Interviewer: A tyrosine sits on one of the target's helices, right beside an arginine, and a nanobody lies over it. The target is an Rrf2 family transcriptional regulator from Verrucomicrobiota, possibly just one domain of it.

The target sequence: MVKVSQKLEYACRAVVCLAKHYDGSTLVNLEDIAQQEDISASFLVQILNDLKRYGLVDSRRGKAGGYLLPRPPAKISLREVVQAIEPGLLTTPENCSGASGPAVNEIWRGLSKFVDERLGGLTLESMASETGEPMYFI

The starting nanobody, numbered sequentially rather than by an antibody scheme: QVQLQESGGGLVQAGGSLRLSCAASGNTSSIFMTGWYRQAPGKEREFVAGILEGGTNYADSVKGRFTISRDNAKNTVYLQMNSLKPEDTAVYYCAAALRYKPDMYWGQGTQVTVSS

Predicted structure:
């Protein structure tokens, strides 16, 4: 199982929350995100700052300030969120020495590529519009 | 592993335009995001505009006035800055984030000064 850090898991909740409120102009304040997604306000600030550093959230100052997505949720992939928050998640070993090293490395690179492609196919819109049952029925 | 070279800064009157360039060399195929950031004296460095796989993003303060674009043949990213205001005065930095790397790579910065 790929290990998802607490920071990445919280970041995913935060951006899905923003996707659910997205209309192109409406801001969601920090307290509302923290309450809806059960994330401490201080940790949420760190996460939102990291996302903002990569241009994946936008913020506005003032008493009516808050956060919004800079693009429609259908145009933001989970891959982009992972790259901003935990870029090492898909790192594969570079060591391919020994008679079997190249073949073993190719297997790991293939698996990493598959996960990378899957993350690129998951948009914030698809995650926010979840209406089905959990997949464990299958 | 990536080197970034900015150019195009200078002095301009309010309402004027400038075009910044960021030429990338080295391992450019690994770039996940190229962006522009700025830092005014006594302020923190802030995001201005970026190109990611899902499109372009802009800080609210520059939307409609600044345009980021890329020439892949030249490995160069541009920031077209129109309708410049005195509050746009800052050192502008180009930055690149590489896939699966935690650090950003930064250019040296170029000064933009907007006089009233």
């Amino acid at each position: 199982m790929v290990k998802v850090s607490q920071k990445l898991e919280y970041a995913c909740r935060a951006v899905v929350c923003l996707a659910k409120h997205y209309d192109g102009s409406t801001l969601v304040n920090l307290e509302d995100i923290a309450q809806q997604e059960d994330i401490s306000a201080s940790f949420l600030v760190q996460i939102l700052n990291d996302l903002k550093r990569y241009g994946l959230v936008d913020s506005r100052r003032g008493k009516a300030g808050g956060y919004l997505l800079p693009r429609p949720p259908a145009k933001i992939s989970l891959r982009e969120v992972v790259q901003a928050i935990e870029p090492g998640l898909l790192t594969t070993p570079e060591n391919c020495s020994g008679a079997s090293g190249p073949a073993v490395n190719e297997i790991w690179r293939g698996l990493s590529k598959f996960v990378d492609e899957r993350l690129g196919g998951l948009t914030l819109e698809s995650m926010a519009s979840e209406t089905g049952e959990p997949m464990y029925f299958i | 592993q990536v080197q970034l070279q900015e150019s195009g800064g200078g002095l301009v009157q309010a309402g004027g335009s400038l075009r910044l360039s960021c030429a990338a060399s080295g391992n450019t195929s690994s770039i996940f995001m190229t962006g522009w950031y700025r830092q005014a004296p006594g302020k923190e460095r802030e995001f201005v505009a970026g190109i990611l796989e899902g499109g372009t993003n802009y800080a609210d303060s520059v939307k409609g006035r600044f345009t980021i674009s890329r020439d892949n043949a030249k490995n160069t990213v541009y920031l077209q800055m129109n309708s410049l205001k005195p509050e746009d005065t800052a050192v502008y930095y180009c930055a690149a984030a590489l896939r699966y790397k935690p650090d950003m790579y930064w250019g040296q910065g170029t000064q933009v000064t907007v006089s009233s």

How do they meet?

Designer: Every structure and every gain, loss or tie here is computed, not measured. That tyrosine is target Y54, and binder M33, A97 and M104 rest against it. Binder F32 in CDR1 lies on target E80 and Q83, CDR2 reaches target R71, and CDR3 extends toward target L90.

Interviewer: Assume the first trial introduces G55->H, N57->P and Y100->M into the binder. Is binding predicted to drop?

Designer: Yes, it is predicted to drop, and the starting design remains the incumbent. In CDR2, G55 only grazes target R71, but N57 hydrogen-bonds to R71 and the backbone of target G55. Proline cannot donate such bonds. In CDR3, methionine lacks the hydroxyl that Y100 offers target D116. The variant has no reliable pose, so the blame cannot be divided.

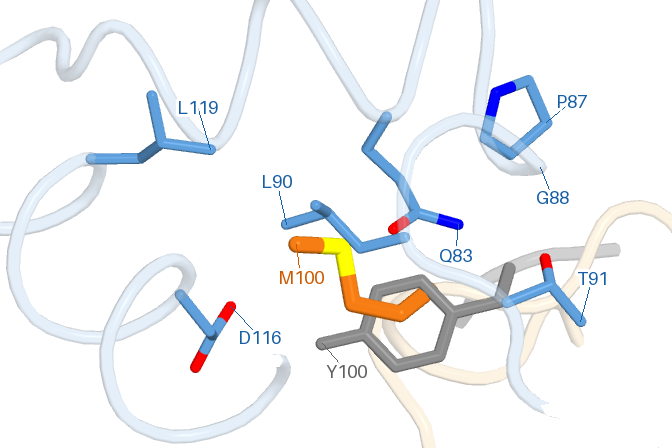
Y100->M near target Q83, P87, L90 and D116, with the old side chain gray, the new one orange and target residues blue. In every panel, a dashed line is a polar contact in that particular model; the text counts only contacts that most of the models share.

Interviewer: Do L52->F, R99->K and M104->F improve complementarity at the interface?

Designer: Yes, predicted binding improves, and all three swaps carry forward. In CDR2, L52 only brushes the target, whereas F52 settles against target Y54 and E80. In CDR3, F104 keeps methionine's contacts with target R53 and Y54, and K99, like the arginine, just skims target Q83. Framework F47 also gains contact with that tyrosine. Flat rings plausibly fit around it better, though no swap is tested alone.

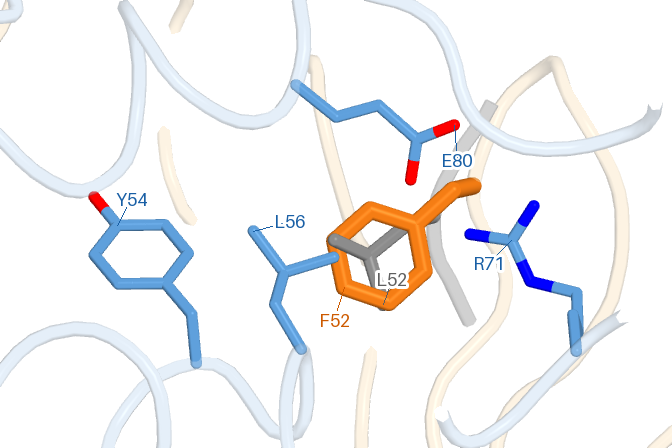
L52->F with target Y54, L56, R71 and E80.

Interviewer: Is a variant with F32->A, G55->D and N57->T a stronger binder than the incumbent?

Designer: No, it is predicted to be far weaker, with no dependable placement. Alanine removes the ring lying across target R79, E80 and Q83. Aspartate restricts a flexible CDR2 glycine, and threonine may not reach N57's hydrogen-bond partners. Any of these could matter.

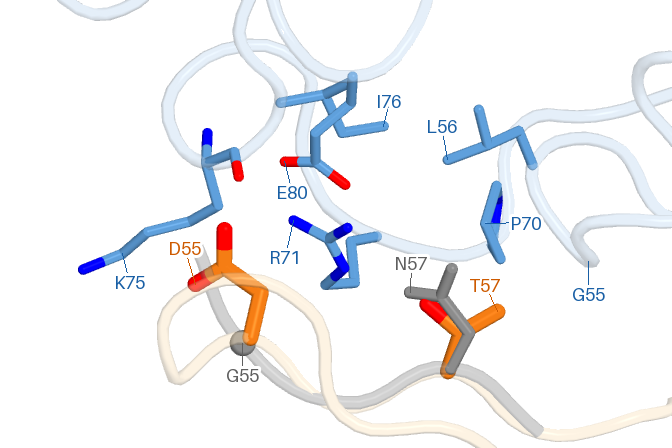
N57->T and G55->D, laid onto the earlier design's pose, near target G55, P70 and R71.

Interviewer: Quick question: do G54->N, N57->D and P102->L make it bind better?

Designer: No, modelled binding is much worse, and the pose is uncertain. Binder G54 hydrogen-bonds to target R71 through its backbone, which asparagine might reshape. Aspartate at 57 could suit that arginine, but it cannot donate to a backbone carbonyl as asparagine does. P102 has little target contact, though it may stiffen CDR3.

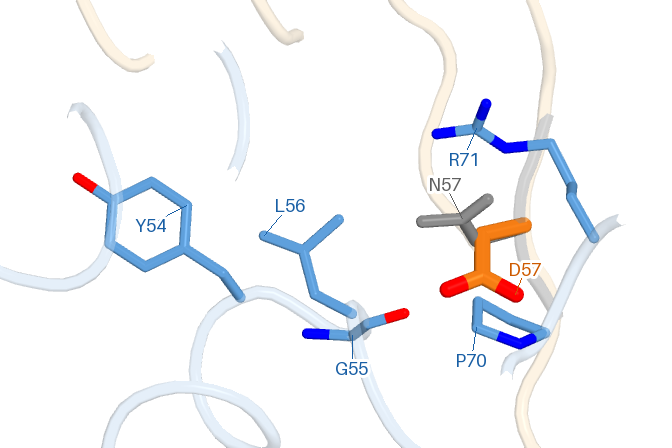
N57->D, laid onto the earlier design's pose, near target Y54, G55, P70 and R71.

Interviewer: Does Y58->V reduce binding?

Designer: No, it is predicted to increase it greatly, and this becomes the incumbent. Either side chain at this CDR2 position hardly meets target D58, so direct contact doesn't explain the gain. Around it, binder N57 gains a hydrogen bond to the target's Y54 backbone, K63 gains one to the P70 backbone, and D60 leans on target D58. Some contacts go, including binder F52's with target Y54 and binder G54's bond to target R71. Perhaps the smaller residue lets the loop reseat.

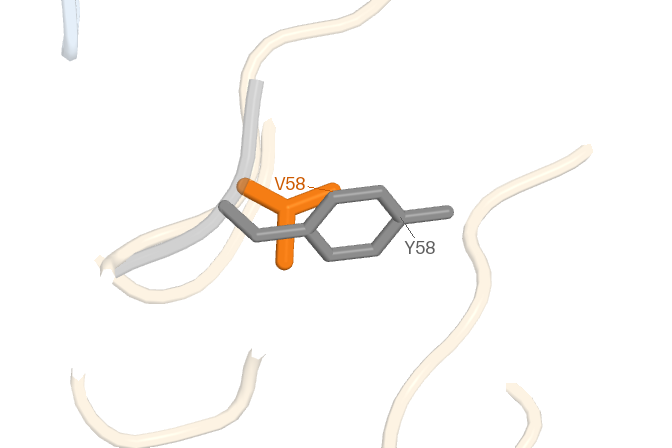
Y58->V, with no target residue close enough to be drawn.

Interviewer: Suppose the next trial brings in F32->E, K99->Y and P102->M. Is binding predicted to drop?

Designer: Yes, sharply, and no convincing pose emerges. F32 now covers target Y54 as well as R79, E80 and Q83, and glutamate would trade that ring for a negative charge near E80. K99 makes only glancing contact, while P102 rests on target P87, so the CDR3 swaps may also contribute.

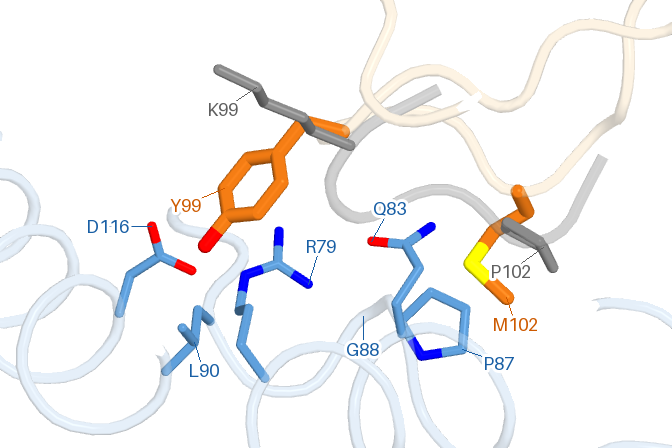
P102->M and K99->Y, laid onto the earlier design's pose, near target R79, Q83, P87 and D116.

Interviewer: Does F32->Y alone improve the fit?

Designer: No, predicted binding worsens greatly, and the pose can no longer be trusted. Tyrosine adds only a hydroxyl to the ring between target Y54, R79, E80 and Q83. I infer that the spot has no room or no suitable partner for it, despite the polar surroundings.

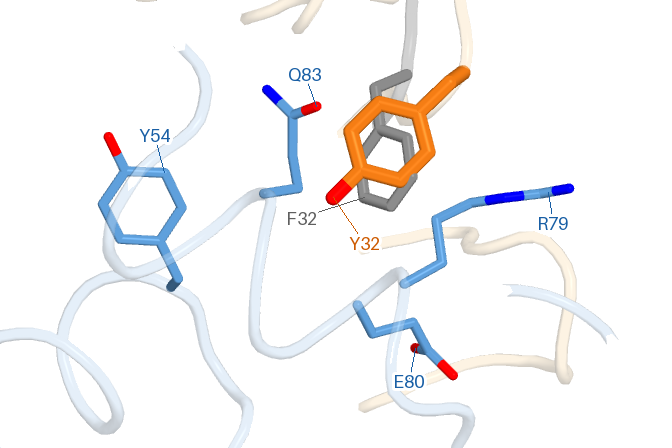
F32->Y with target Y54, R79, E80 and Q83.

Interviewer: With L98->D, Y100->R and F104->L, is it a stronger binder than the incumbent?

Designer: No, far weaker by prediction, with its position unresolved. L98 and Y100 both hydrogen-bond to target Q83 through their backbones, and new charges might distort that stretch of CDR3. Arginine could in principle pair with target D116, but nothing shows that it does. Leucine also removes the ring against target R53 and Y54.

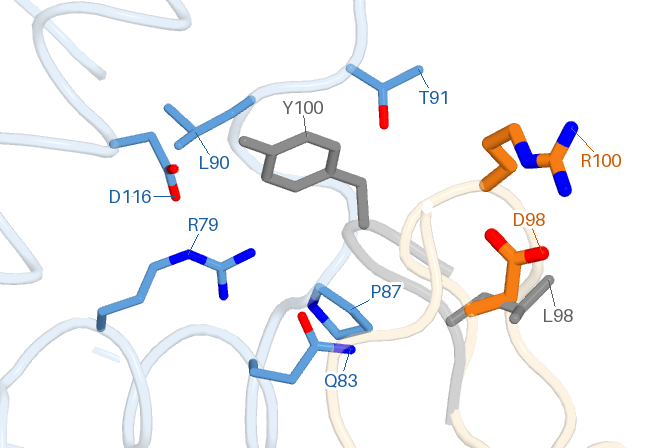
Y100->R and L98->D, laid onto the earlier design's pose, near target Q83, L90, T91 and D116.

Interviewer: Do F32->T, T56->Y and A59->Y make it bind better?

Designer: No, it is expected to bind much worse, and the pose is unclear. Threonine cannot cover what the F32 ring covers. The tyrosines add bulk to CDR2 where small residues lightly touch target R71 and D58, so crowding is also possible.

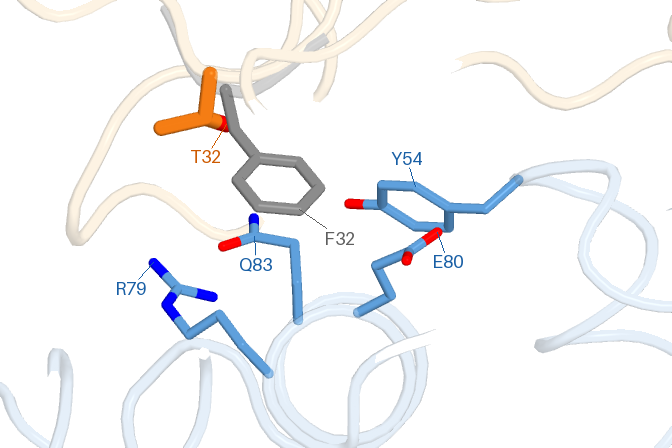
F32->T, laid onto the earlier design's pose, with target Y54, R79, E80 and Q83.

Interviewer: Do F32->K, F52->L and F104->I reduce binding?

Designer: Yes, the predicted reduction is large, and no firm pose results. These swaps strip rings from across the site: F32 and F104 lie against target Y54, and F52 against target R71 and E80. Lysine also brings a positive charge near target R79. Leucine at 52 is tolerated in the starting design, so it seems unlikely to be the whole cause.

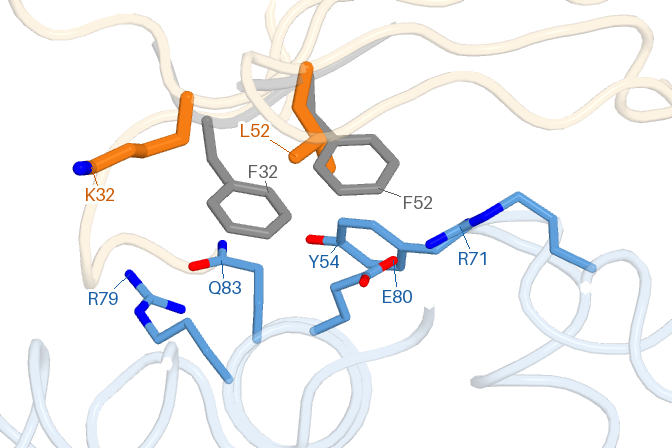
F32->K and F52->L, laid onto the earlier design's pose, near target Y54, R71, R79, E80 and Q83.

Interviewer: Assume N57->F is introduced by itself. Is binding predicted to drop?

Designer: Yes, steeply, leaving no credible pose. The asparagine sits against target G55 and hydrogen-bonds to target R71 and the Y54 backbone. Phenylalanine is bulkier and has no polar group. This spot appears to need a compact amide, which fits the losses in trials containing proline, threonine or aspartate here.

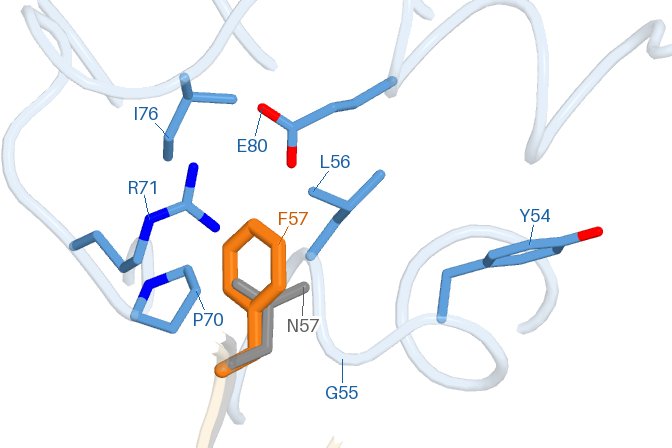
N57->F, laid onto the earlier design's pose, near target Y54, G55, P70 and R71.

Interviewer: Do F32->W, G54->P and Y100->L improve complementarity?

Designer: No, computed binding is far worse, and the placement is doubtful. Tryptophan may be too large for F32's place, proline constrains CDR2 near target R71, and leucine cannot make Y100's hydrogen bond to target D116. Their separate effects are unknown.

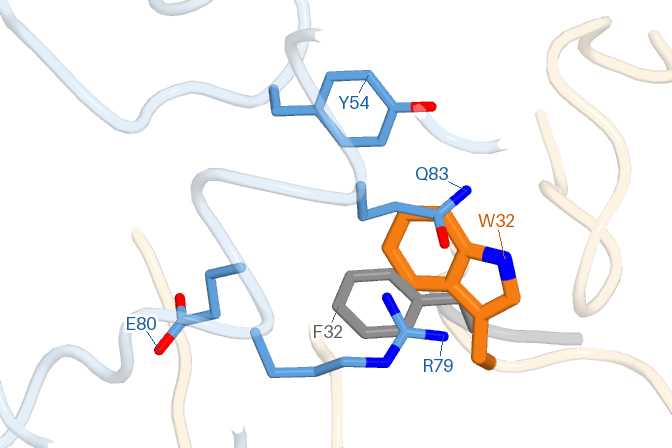
F32->W, laid onto the earlier design's pose, with target Y54, R79, E80 and Q83.

Interviewer: Is the T34->S variant a stronger binder than the incumbent?

Designer: No, it is predicted to be much weaker, without a well-defined pose. T34 has no consistent contact with the target, so the interface doesn't explain this. Its methyl group may support CDR1 from within the nanobody, but that is a guess.

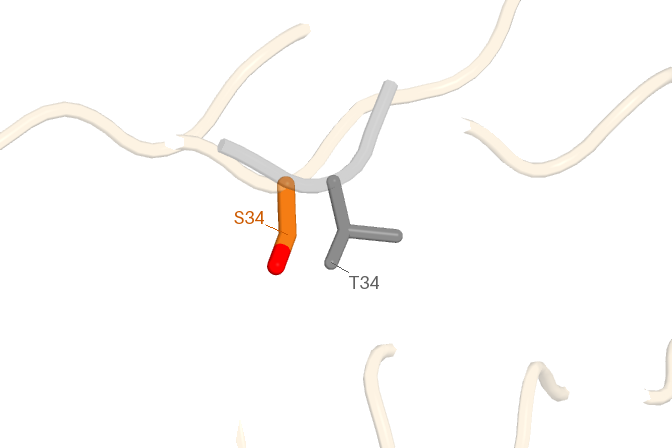
T34->S, with no target residue close enough to be drawn.

Interviewer: What about T28->I, M33->F and Y100->G: do they make it bind better?

Designer: Yes, predicted binding goes up, and all three join the incumbent. In CDR1, position 28 stays off the target, while F33 replaces methionine against target Y54. Binder F52 regains that tyrosine and reaches target L56, and binder T56 gains a backbone bond to target R71.

G100 gives up the tyrosine's contacts with target L90 and D116 but keeps the backbone hydrogen bonds to target Q83 and T91. That side chain is therefore dispensable in this combination, although the gain can't be credited to any one swap.

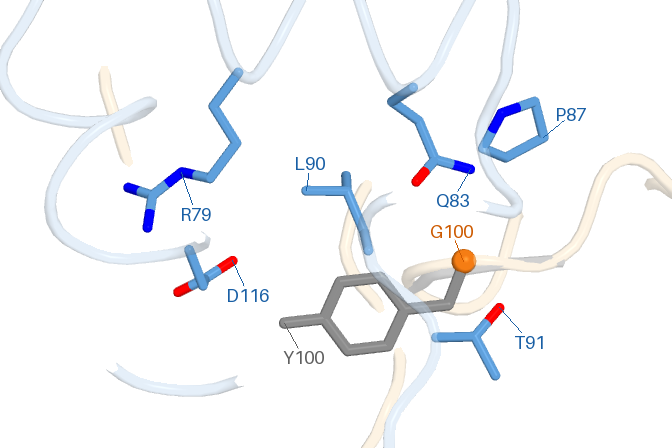
Y100->G near target Q83, L90, T91 and D116.

Interviewer: Do F52->S, A59->L and K101->R reduce binding?

Designer: Yes, they are predicted to reduce it. S52 hydrogen-bonds to target E80 but loses the ring's packing against target Y54 and L56. L59 loses alanine's faint contact with target D58. In CDR3, R101 keeps the backbone bond to target Q83 but not lysine's salt bridge to target E94. Binder F47 and N57 also lose contacts with target Y54. New polar contacts, including a salt bridge from binder E53 to target R79, apparently don't compensate.

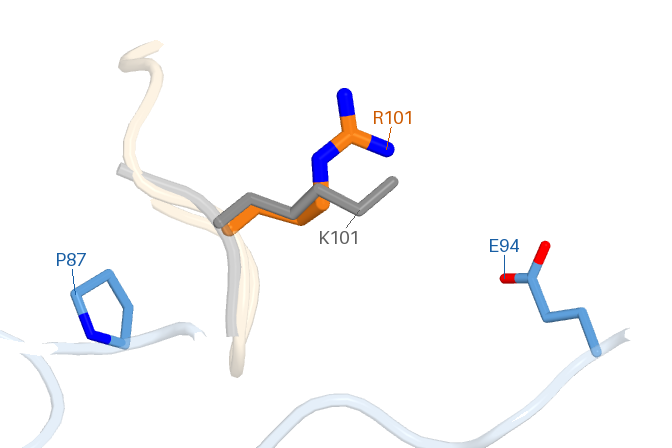
K101->R with target P87 and E94.

Interviewer: Suppose G54->E is introduced. Is binding predicted to drop?

Designer: No, it is predicted to stay about level, so the incumbent stands. Where glycine hardly touches the target, glutamate hydrogen-bonds to target S77 and forms a salt bridge with target R79, as neighbouring binder E53 now does too. But it also sits close to target E80. Repulsion and the cost of shedding water may cancel the benefit.

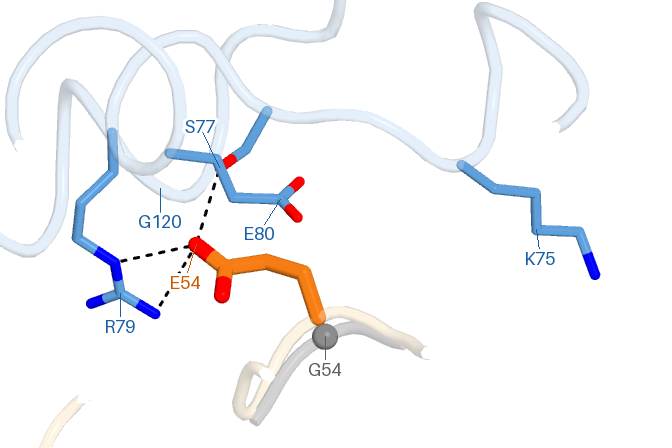
G54->E near target K75, S77, R79 and E80.

Interviewer: Which design is best overall?

Designer: The one carrying T28->I, M33->F, L52->F, Y58->V, R99->K, Y100->G and M104->F. It is predicted to bind far better than the start, with a confidently modelled interface.

Its sequence: QVQLQESGGGLVQAGGSLRLSCAASGNISSIFFTGWYRQAPGKEREFVAGIFEGGTNVADSVKGRFTISRDNAKNTVYLQMNSLKPEDTAVYYCAAALKGKPDFYWGQGTQVTVSS

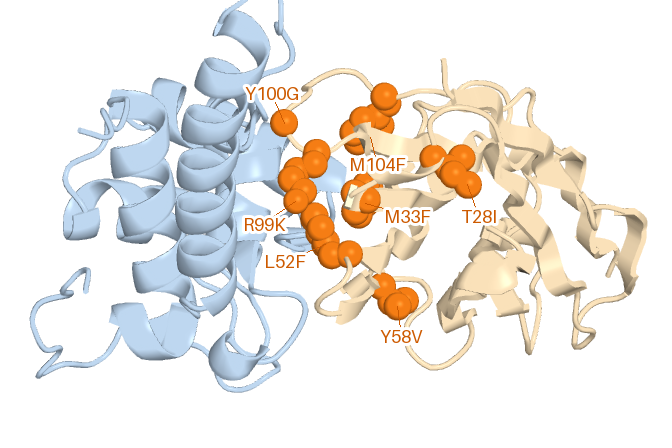
The whole final complex, with the target pale blue, the binder pale orange and side chains that differ from the start as orange spheres.

Interviewer: So what does this target want from a binder?

Designer: The predictions favor surrounding target Y54 with nonpolar side chains: phenylalanines at binder 33, 47, 52 and 104, alongside A97. They favor phenylalanine at 32, against target R79 and Q83, and asparagine at 57, bonding to target R71 and the nearby backbone. Valine does much better than tyrosine at 58.

CDR3 holds target Q83 and T91 through its backbone, so glycine can serve at 100. Salt bridges complete the modelled interface, from binder D60, K63, K99 and K101 to target R60, D58, D116 and E94, respectively.

The clearest things to avoid are a hydroxyl on the ring at 32, a bulky ring at 57 and trimming T34 to serine. Extra charged contacts near target R79 and E80 bring no predicted gain by themselves.